# Residue replacements in a minibinder against a Spiroplasma nitroreductase

The target was an oxygen-insensitive NAD(P)H nitroreductase from an unclassified Spiroplasma. Its site combined a largely hydrophobic surface, built from helices and strands, with a strand edge available for backbone hydrogen bonding.

Target sequence: MAPCSLGIEVTNVVSITNQELKKKFADEVMLGWNQEKVKNASCIMLITGTNPSYLVSTEFLTKRLERVINQADDLEKAIKKYQTFLQQKEHFSAFVSEQAHIITSFITIQIADLRIGTTIMGGFDAKKYDELLAKHCTFDQGKYHTVLALALWYYDEDDDKATMPRVRIDFNEFAKIIK

Starting binder, 63 residues: SRRRRLRVNGRTVEVTADDLEVLALLAALRAAKLMRQDPDSVVQHIGEMSPRDIEELKRAVRR

The binder's first helix lay across the hydrophobic surface, from target Tyr154 to Phe106. The following loop passed target Glu9 and Arg67, and the binder's third strand paired with target Val13 and Ser15.

All structures and outcomes were computed, with predictions rather than experiments deciding each verdict. Each trial modified the best design so far, called the parent, and was compared with it.

## Trial 1: Leu34Phe

Leu34, in the binder's helix, rested against target Phe106. For Leu34Phe, the predicted binding verdict was unfavorable, and leucine stayed.

The variant could not be placed reliably on the target, so no contacts explained the result. The rigid aromatic ring may have been too bulky here.

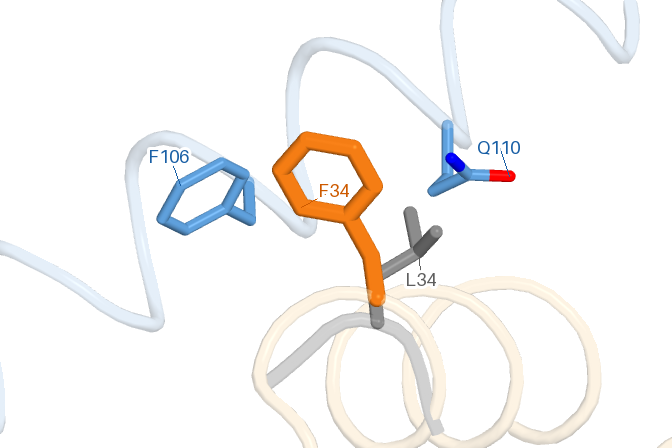
Leu34Phe beside target Phe106 and Gln110, with the old side chain gray, the new one orange and target residues blue. Each close-up shows one of several predicted models, with close polar atoms joined by dashes; a bond that most other predictions lack is treated as absent in the text.

## Trial 2: Leu20Met

Binder Leu20, early in the helix, sat among target Ser42, Cys43, Ile116, Leu152, Trp153 and Tyr154, with a backbone hydrogen bond to Tyr154. When Leu20Met was put into the binder, predicted affinity rose, and this variant became the parent.

Methionine kept the same partners, while binder Ser41 lost its hydrogen bond to target Arg67. The flexible, unbranched side chain perhaps fitted this mostly hydrophobic pocket more comfortably.

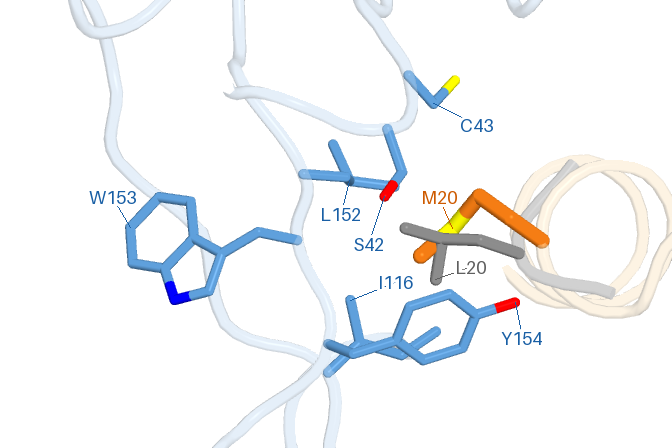
Leu20Met among target Ser42, Cys43, Ile116, Leu152, Trp153 and Tyr154.

## Trial 3: Gln37Met

Gln37, in the binder's loop, touched target Glu9. Gln37Met was expected to leave binding about as it was, so the parent stood.

Methionine still met Glu9 and also reached target Ile103, while binder His45 gained contact with target Thr17. The extra packing apparently added little.

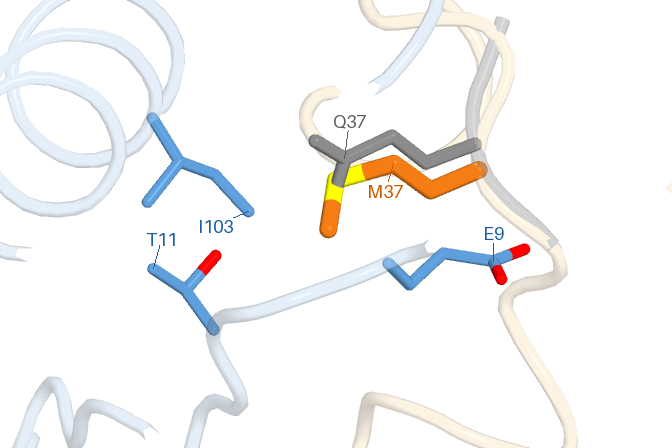
Gln37Met with target Glu9, Thr11 and Ile103.

## Trial 4: Ala24Val/Gln37Asn

Binder Ala24 touched target Cys43 from the helix, and binder Gln37 lay against target Glu9. In the Ala24Val/Gln37Asn variant, the modelled bond with the target was much weaker than in the parent, and neither replacement was kept.

Valine added contact with target Met45, and asparagine stayed against Glu9. However, binder Met20 lost target Leu152, and binder Ala27 lost target Gln110. The branched valine may have nudged the helix out of place, although the two replacements were not tested separately.

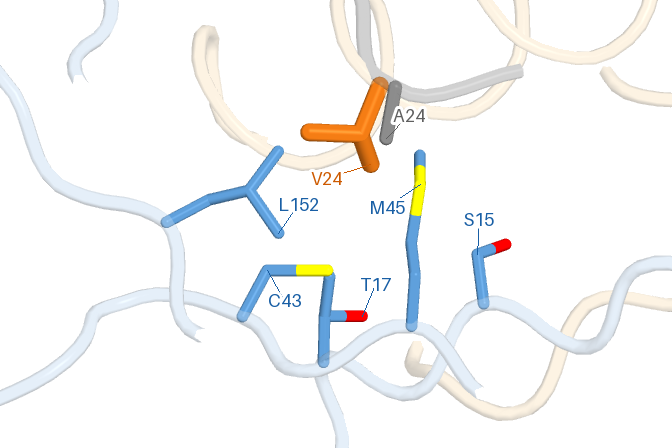
Ala24Val with target Ser15, Thr17, Cys43, Met45 and Leu152.

## Trial 5: Met20Pro/Gln37Arg

Binder Met20 filled the pocket beside target Tyr154, while binder Gln37 met target Glu9. For Met20Pro/Gln37Arg, the computed binding verdict was strongly unfavorable, and both were dropped.

No dependable bound arrangement emerged. Proline lacks both methionine's reach and a backbone amide hydrogen, so it could have disrupted the pocket interactions, but arginine may also have contributed.

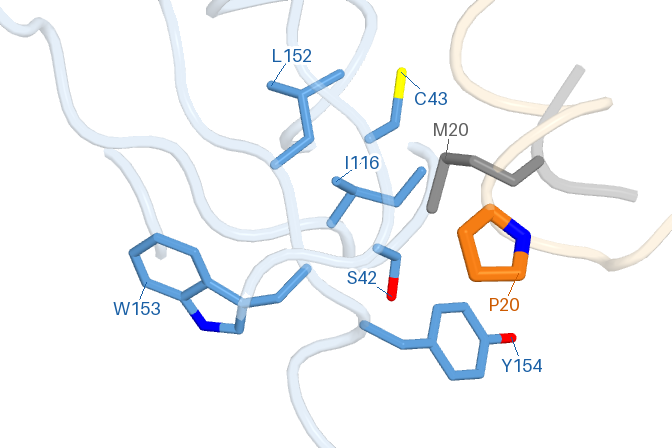
Met20Pro with target Ser42, Cys43, Ile116, Leu152, Trp153 and Tyr154.

## Trial 6: Leu34Asp

Binder Leu34 offered a hydrophobic side chain to target Phe106. When Leu34Asp put a short acidic one there, predicted affinity held, and the parent was retained.

Aspartate still touched Phe106 and formed a hydrogen bond to target Gln110. Elsewhere, binder Asp19 met target Tyr154, and binder His45 hydrogen-bonded to target Thr17. Position 34 therefore seemed not to require a hydrophobic residue.

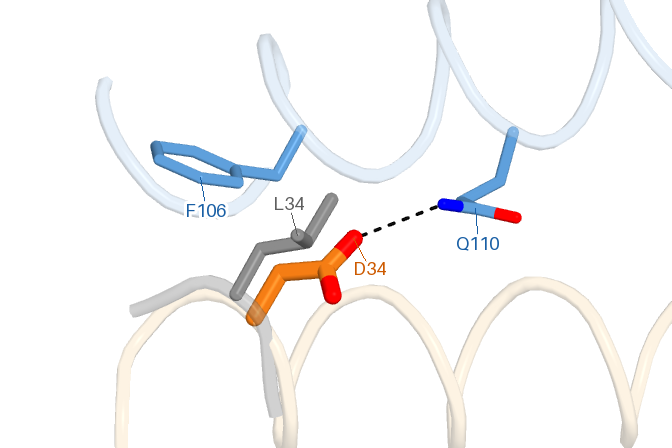
Leu34Asp beside target Phe106 and Gln110.

## Trial 7: Asp38Thr/Gly47Asn

Binder Asp38, in the loop, formed a salt bridge with target Arg67 and a backbone hydrogen bond to target Glu9. Binder Gly47, just past the third strand, grazed target Thr17. Asp38Thr/Gly47Asn was expected to weaken binding greatly and was discarded.

Threonine kept the Glu9 bond but exchanged the salt bridge for a hydrogen bond. Asparagine bonded to the backbone of target Ser15, while binder Gln44 and His45 lost hydrogen bonds to that residue. The missing charge, the disturbed strand pairing or both could have been responsible.

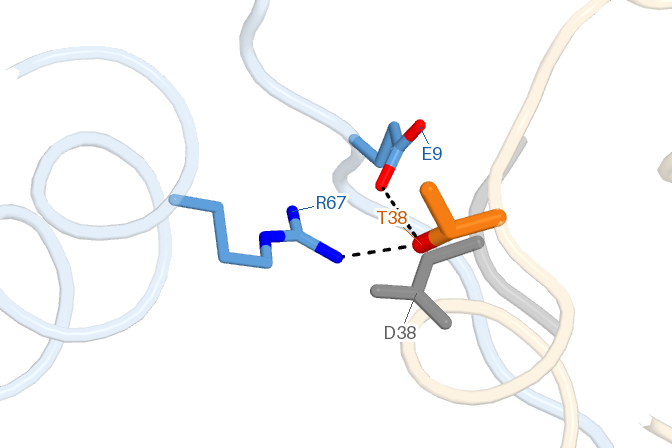
Asp38Thr with target Glu9 and Arg67.

## Trial 8: Ser41Tyr

In the parent, the binder's loop residue Ser41 shared a backbone hydrogen bond with target Val13. In the Ser41Tyr variant, predicted binding was about as strong as in the parent, so serine stayed.

Tyrosine lay against target Lys63, Arg64 and Arg67, hydrogen-bonding to Arg67 and the Lys63 backbone. Binder Asp38 lost its packing against Arg67, so gains and losses may have cancelled.

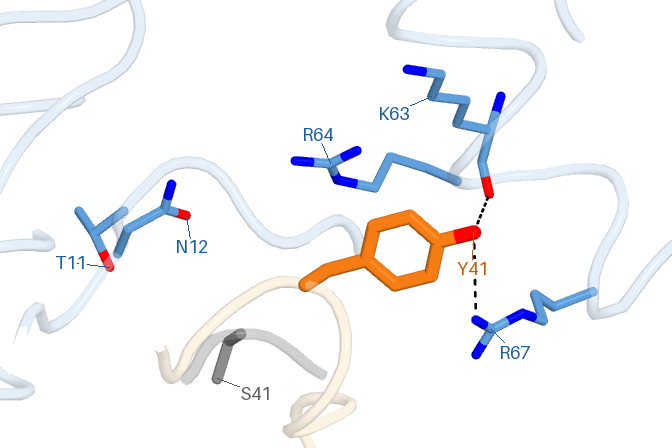
Ser41Tyr with target Thr11, Asn12, Lys63, Arg64 and Arg67.

## Trial 9: Ile46Tyr

Ile46, in the binder's third strand, made backbone hydrogen bonds with target Ser15, Thr17 and Asn18 and nestled against target Ile16, Leu21 and Cys137. For Ile46Tyr, the predicted binding verdict was strongly unfavorable, and isoleucine remained.

The binder adopted a different position, with tyrosine touching target Val13 and pairing with its backbone. The larger, hydroxyl-bearing ring probably could not fit where isoleucine had helped align the strands.

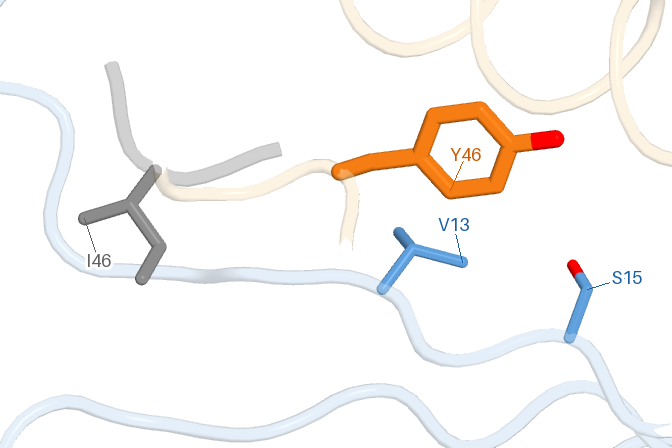
Ile46Tyr with target Val13 and Ser15, the old binder superimposed on the new pose.

## Trial 10: Ala24Met

Binder Ala24 presented only a methyl group to target Cys43. When Ala24Met was put into the binder, modelled affinity fell, and alanine was kept.

Methionine reached target Met45 and Leu152 as well as Cys43. As with valine earlier, more contact accompanied a poorer result, suggesting that this part of the helix had little room for a larger side chain.

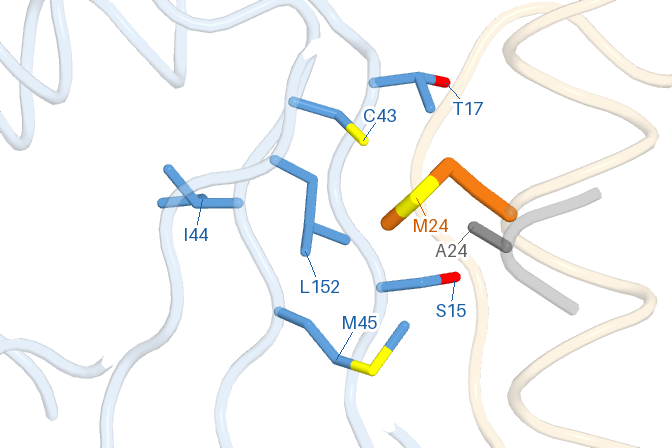
Ala24Met with target Ser15, Thr17, Cys43, Ile44, Met45 and Leu152.

## Trial 11: Leu23Val

Leu23, in the binder's helix, leaned on target Leu114 and Ile116. Leu23Val was expected to leave binding essentially unchanged and was not adopted.

Valine kept both partners, and binder Ser41 regained its hydrogen bond to target Arg67. Leucine's full length appeared unnecessary here.

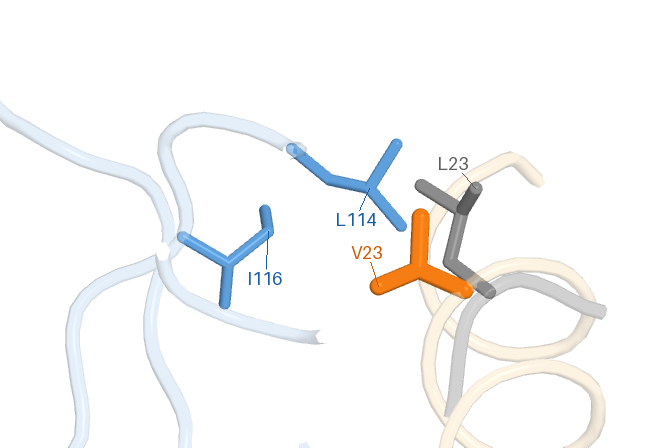
Leu23Val beside target Leu114 and Ile116.

## Trial 12: Met20Arg/Glu21Ser

Binder Met20 occupied the pocket that included target Ile116 and Trp153, and neighboring binder Glu21 touched target Thr17. In the Met20Arg/Glu21Ser variant, computed binding was far weaker than in the parent, and the pair was rejected.

The prediction gave no trustworthy placement. Burying arginine's charge among hydrophobic residues was a plausible cause, though its effect could not be separated from the loss of glutamate.

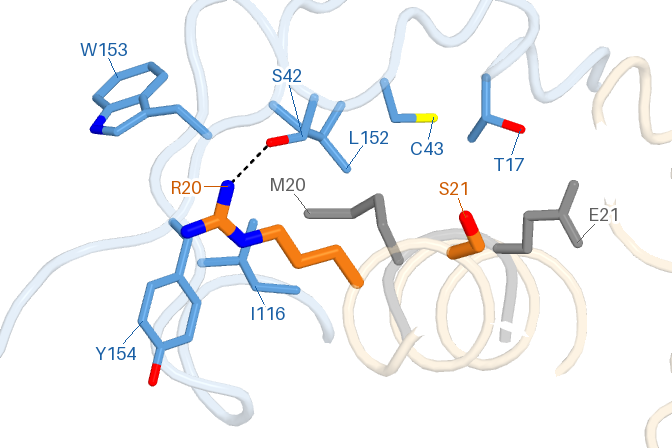
Met20Arg/Glu21Ser with target Thr17, Ser42, Cys43, Ile116, Leu152, Trp153 and Tyr154.

## Trial 13: Ala28Leu/Leu34Glu

In the binder's helix, Ala28 scarcely reached target Val13, Met45 and Ile107, while binder Leu34 contacted target Phe106. For Ala28Leu/Leu34Glu, the predicted binding verdict was favorable, and both joined Met20 in the new parent.

Leucine settled against Val13, Met45 and Ile107, and glutamate kept the Phe106 contact. Binder His45 gained a hydrogen bond to target Thr17. Filling a hydrophobic gap at position 28 was a likely explanation, since an acid at position 34 had been neutral, but neither replacement was tested alone.

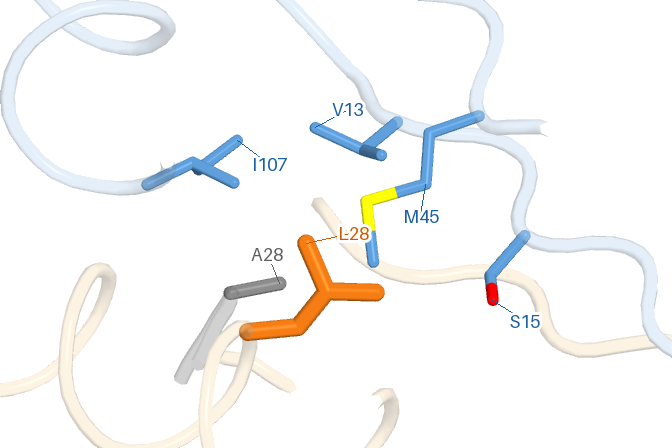
Ala28Leu with target Val13, Ser15, Met45 and Ile107.

## Trial 14: His45Trp

His45, in the binder's third strand, touched and hydrogen-bonded to target Ser15 and Thr17. When His45Trp was introduced, predicted affinity fell, so histidine stayed.

Tryptophan retained only packing against Ser15. Binder Ile46 gained target Val14 but lost target Leu21 and its backbone bond to Asn18, while binder Leu28 lost target Met45. The larger ring seemed to sacrifice polar contacts and unsettle its neighbors.

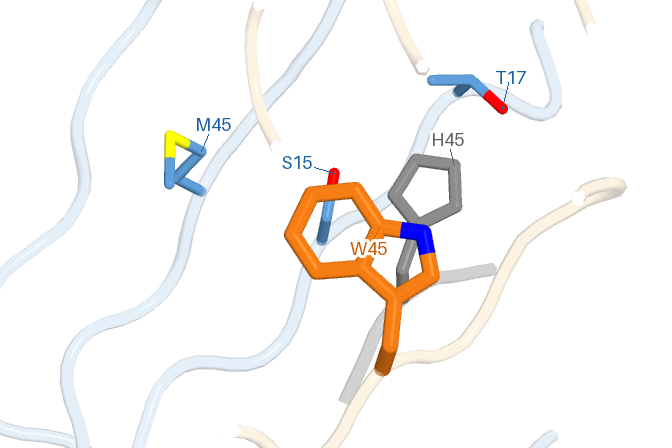
His45Trp with target Ser15, Thr17 and Met45.

## Trial 15: Asp38Pro

Binder Asp38 still held target Arg67 by a salt bridge and target Glu9 by a backbone hydrogen bond. Asp38Pro was expected to weaken binding sharply and was not carried forward.

Proline merely touched Glu9. With neither a charge nor an amide hydrogen, it preserved neither interaction, which probably explained the decline, although its rigid ring might also have distorted the loop.

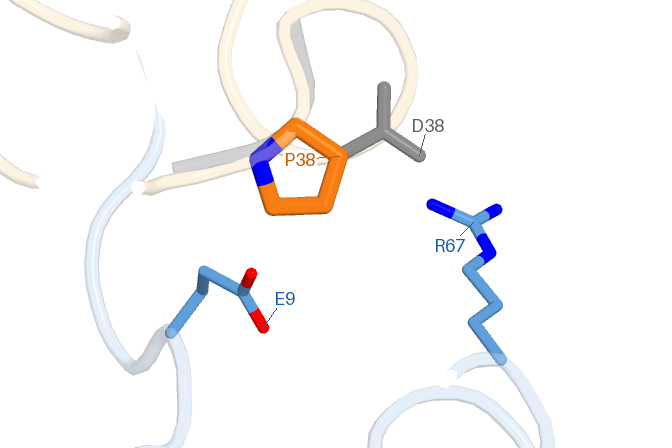
Asp38Pro with target Glu9 and Arg67.

## Trial 16: Leu23Ala

Binder Leu23 remained against target Leu114 and Ile116. In the Leu23Ala variant, the modelled bond with the target was stronger than in the parent, making this the new parent.

Alanine only brushed target Ile111, Leu114 and Ile116. Binder Leu26 lost target Leu114, and binder Ala27 lost target Gln110 and Ile111. These losses did not explain the gain, though a smaller residue may have let the helix sit more easily.

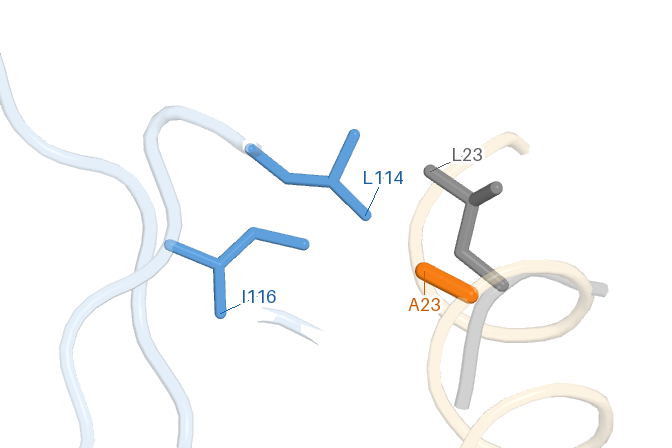
Leu23Ala beside target Leu114 and Ile116.

## Trial 17: Ser41Ala

Binder Ser41 now made a backbone hydrogen bond to target Asn12. For Ser41Ala, the computed binding verdict was neutral, and the parent was unchanged.

Alanine made only glancing contact with target Glu9, Thr11, Asn12, Arg64 and Arg67. Together with the tyrosine result, this suggested that the side chain here mattered little.

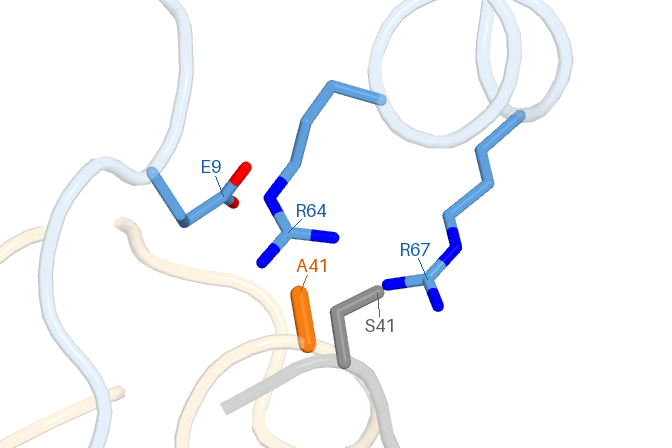
Ser41Ala with target Glu9, Arg64 and Arg67.

## The final design: Leu20Met/Leu23Ala/Ala28Leu/Leu34Glu

The best design came from trial 16. It was predicted to bind far better than the starting binder, and its interface was modelled with confidence.

Final sequence: SRRRRLRVNGRTVEVTADDMEVAALLALLRAAKEMRQDPDSVVQHIGEMSPRDIEELKRAVRR

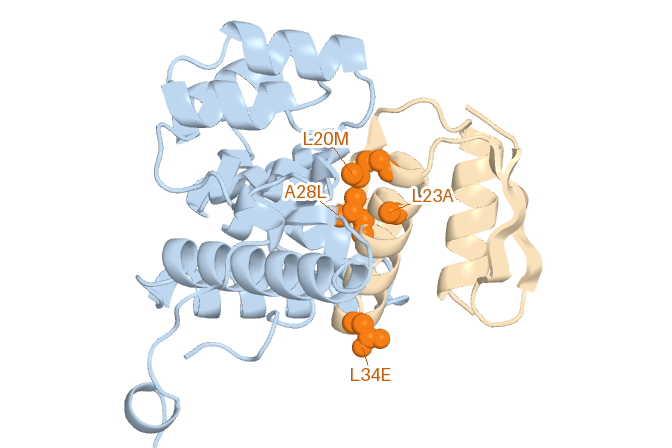
The whole final complex, with the target pale blue, the binder pale orange and side chains that differ from the start as orange spheres.

## What the target wanted from a binder

Along the binder's helix, the predictions favored hydrophobic side chains matched to the available space. Methionine suited position 20, in the pocket beside target Trp153 and Tyr154, while alanine was preferred at 23 and 24. Leucine at 28, facing target Val13, Met45 and Ile107, was favored together with glutamate at 34. Binder Ala31 and Met35 covered target Phe106 but were never varied.

Beyond the helix, the predictions favored keeping binder Asp38 for its bonds to target Arg67 and Glu9. They also favored intact strand pairing from target Val13 to Asn18, supported by the binder's polar His45 and aliphatic Ile46. Binder position 41 tolerated both small and large residues, and 37 accepted methionine without benefit.

The changes to avoid, by these predictions, were bulkier aromatic rings at binder positions 34, 45 and 46, larger residues at 24, and loss of aspartate at 38. Proline and arginine at 20 were also suspect, though each was tried only alongside another replacement.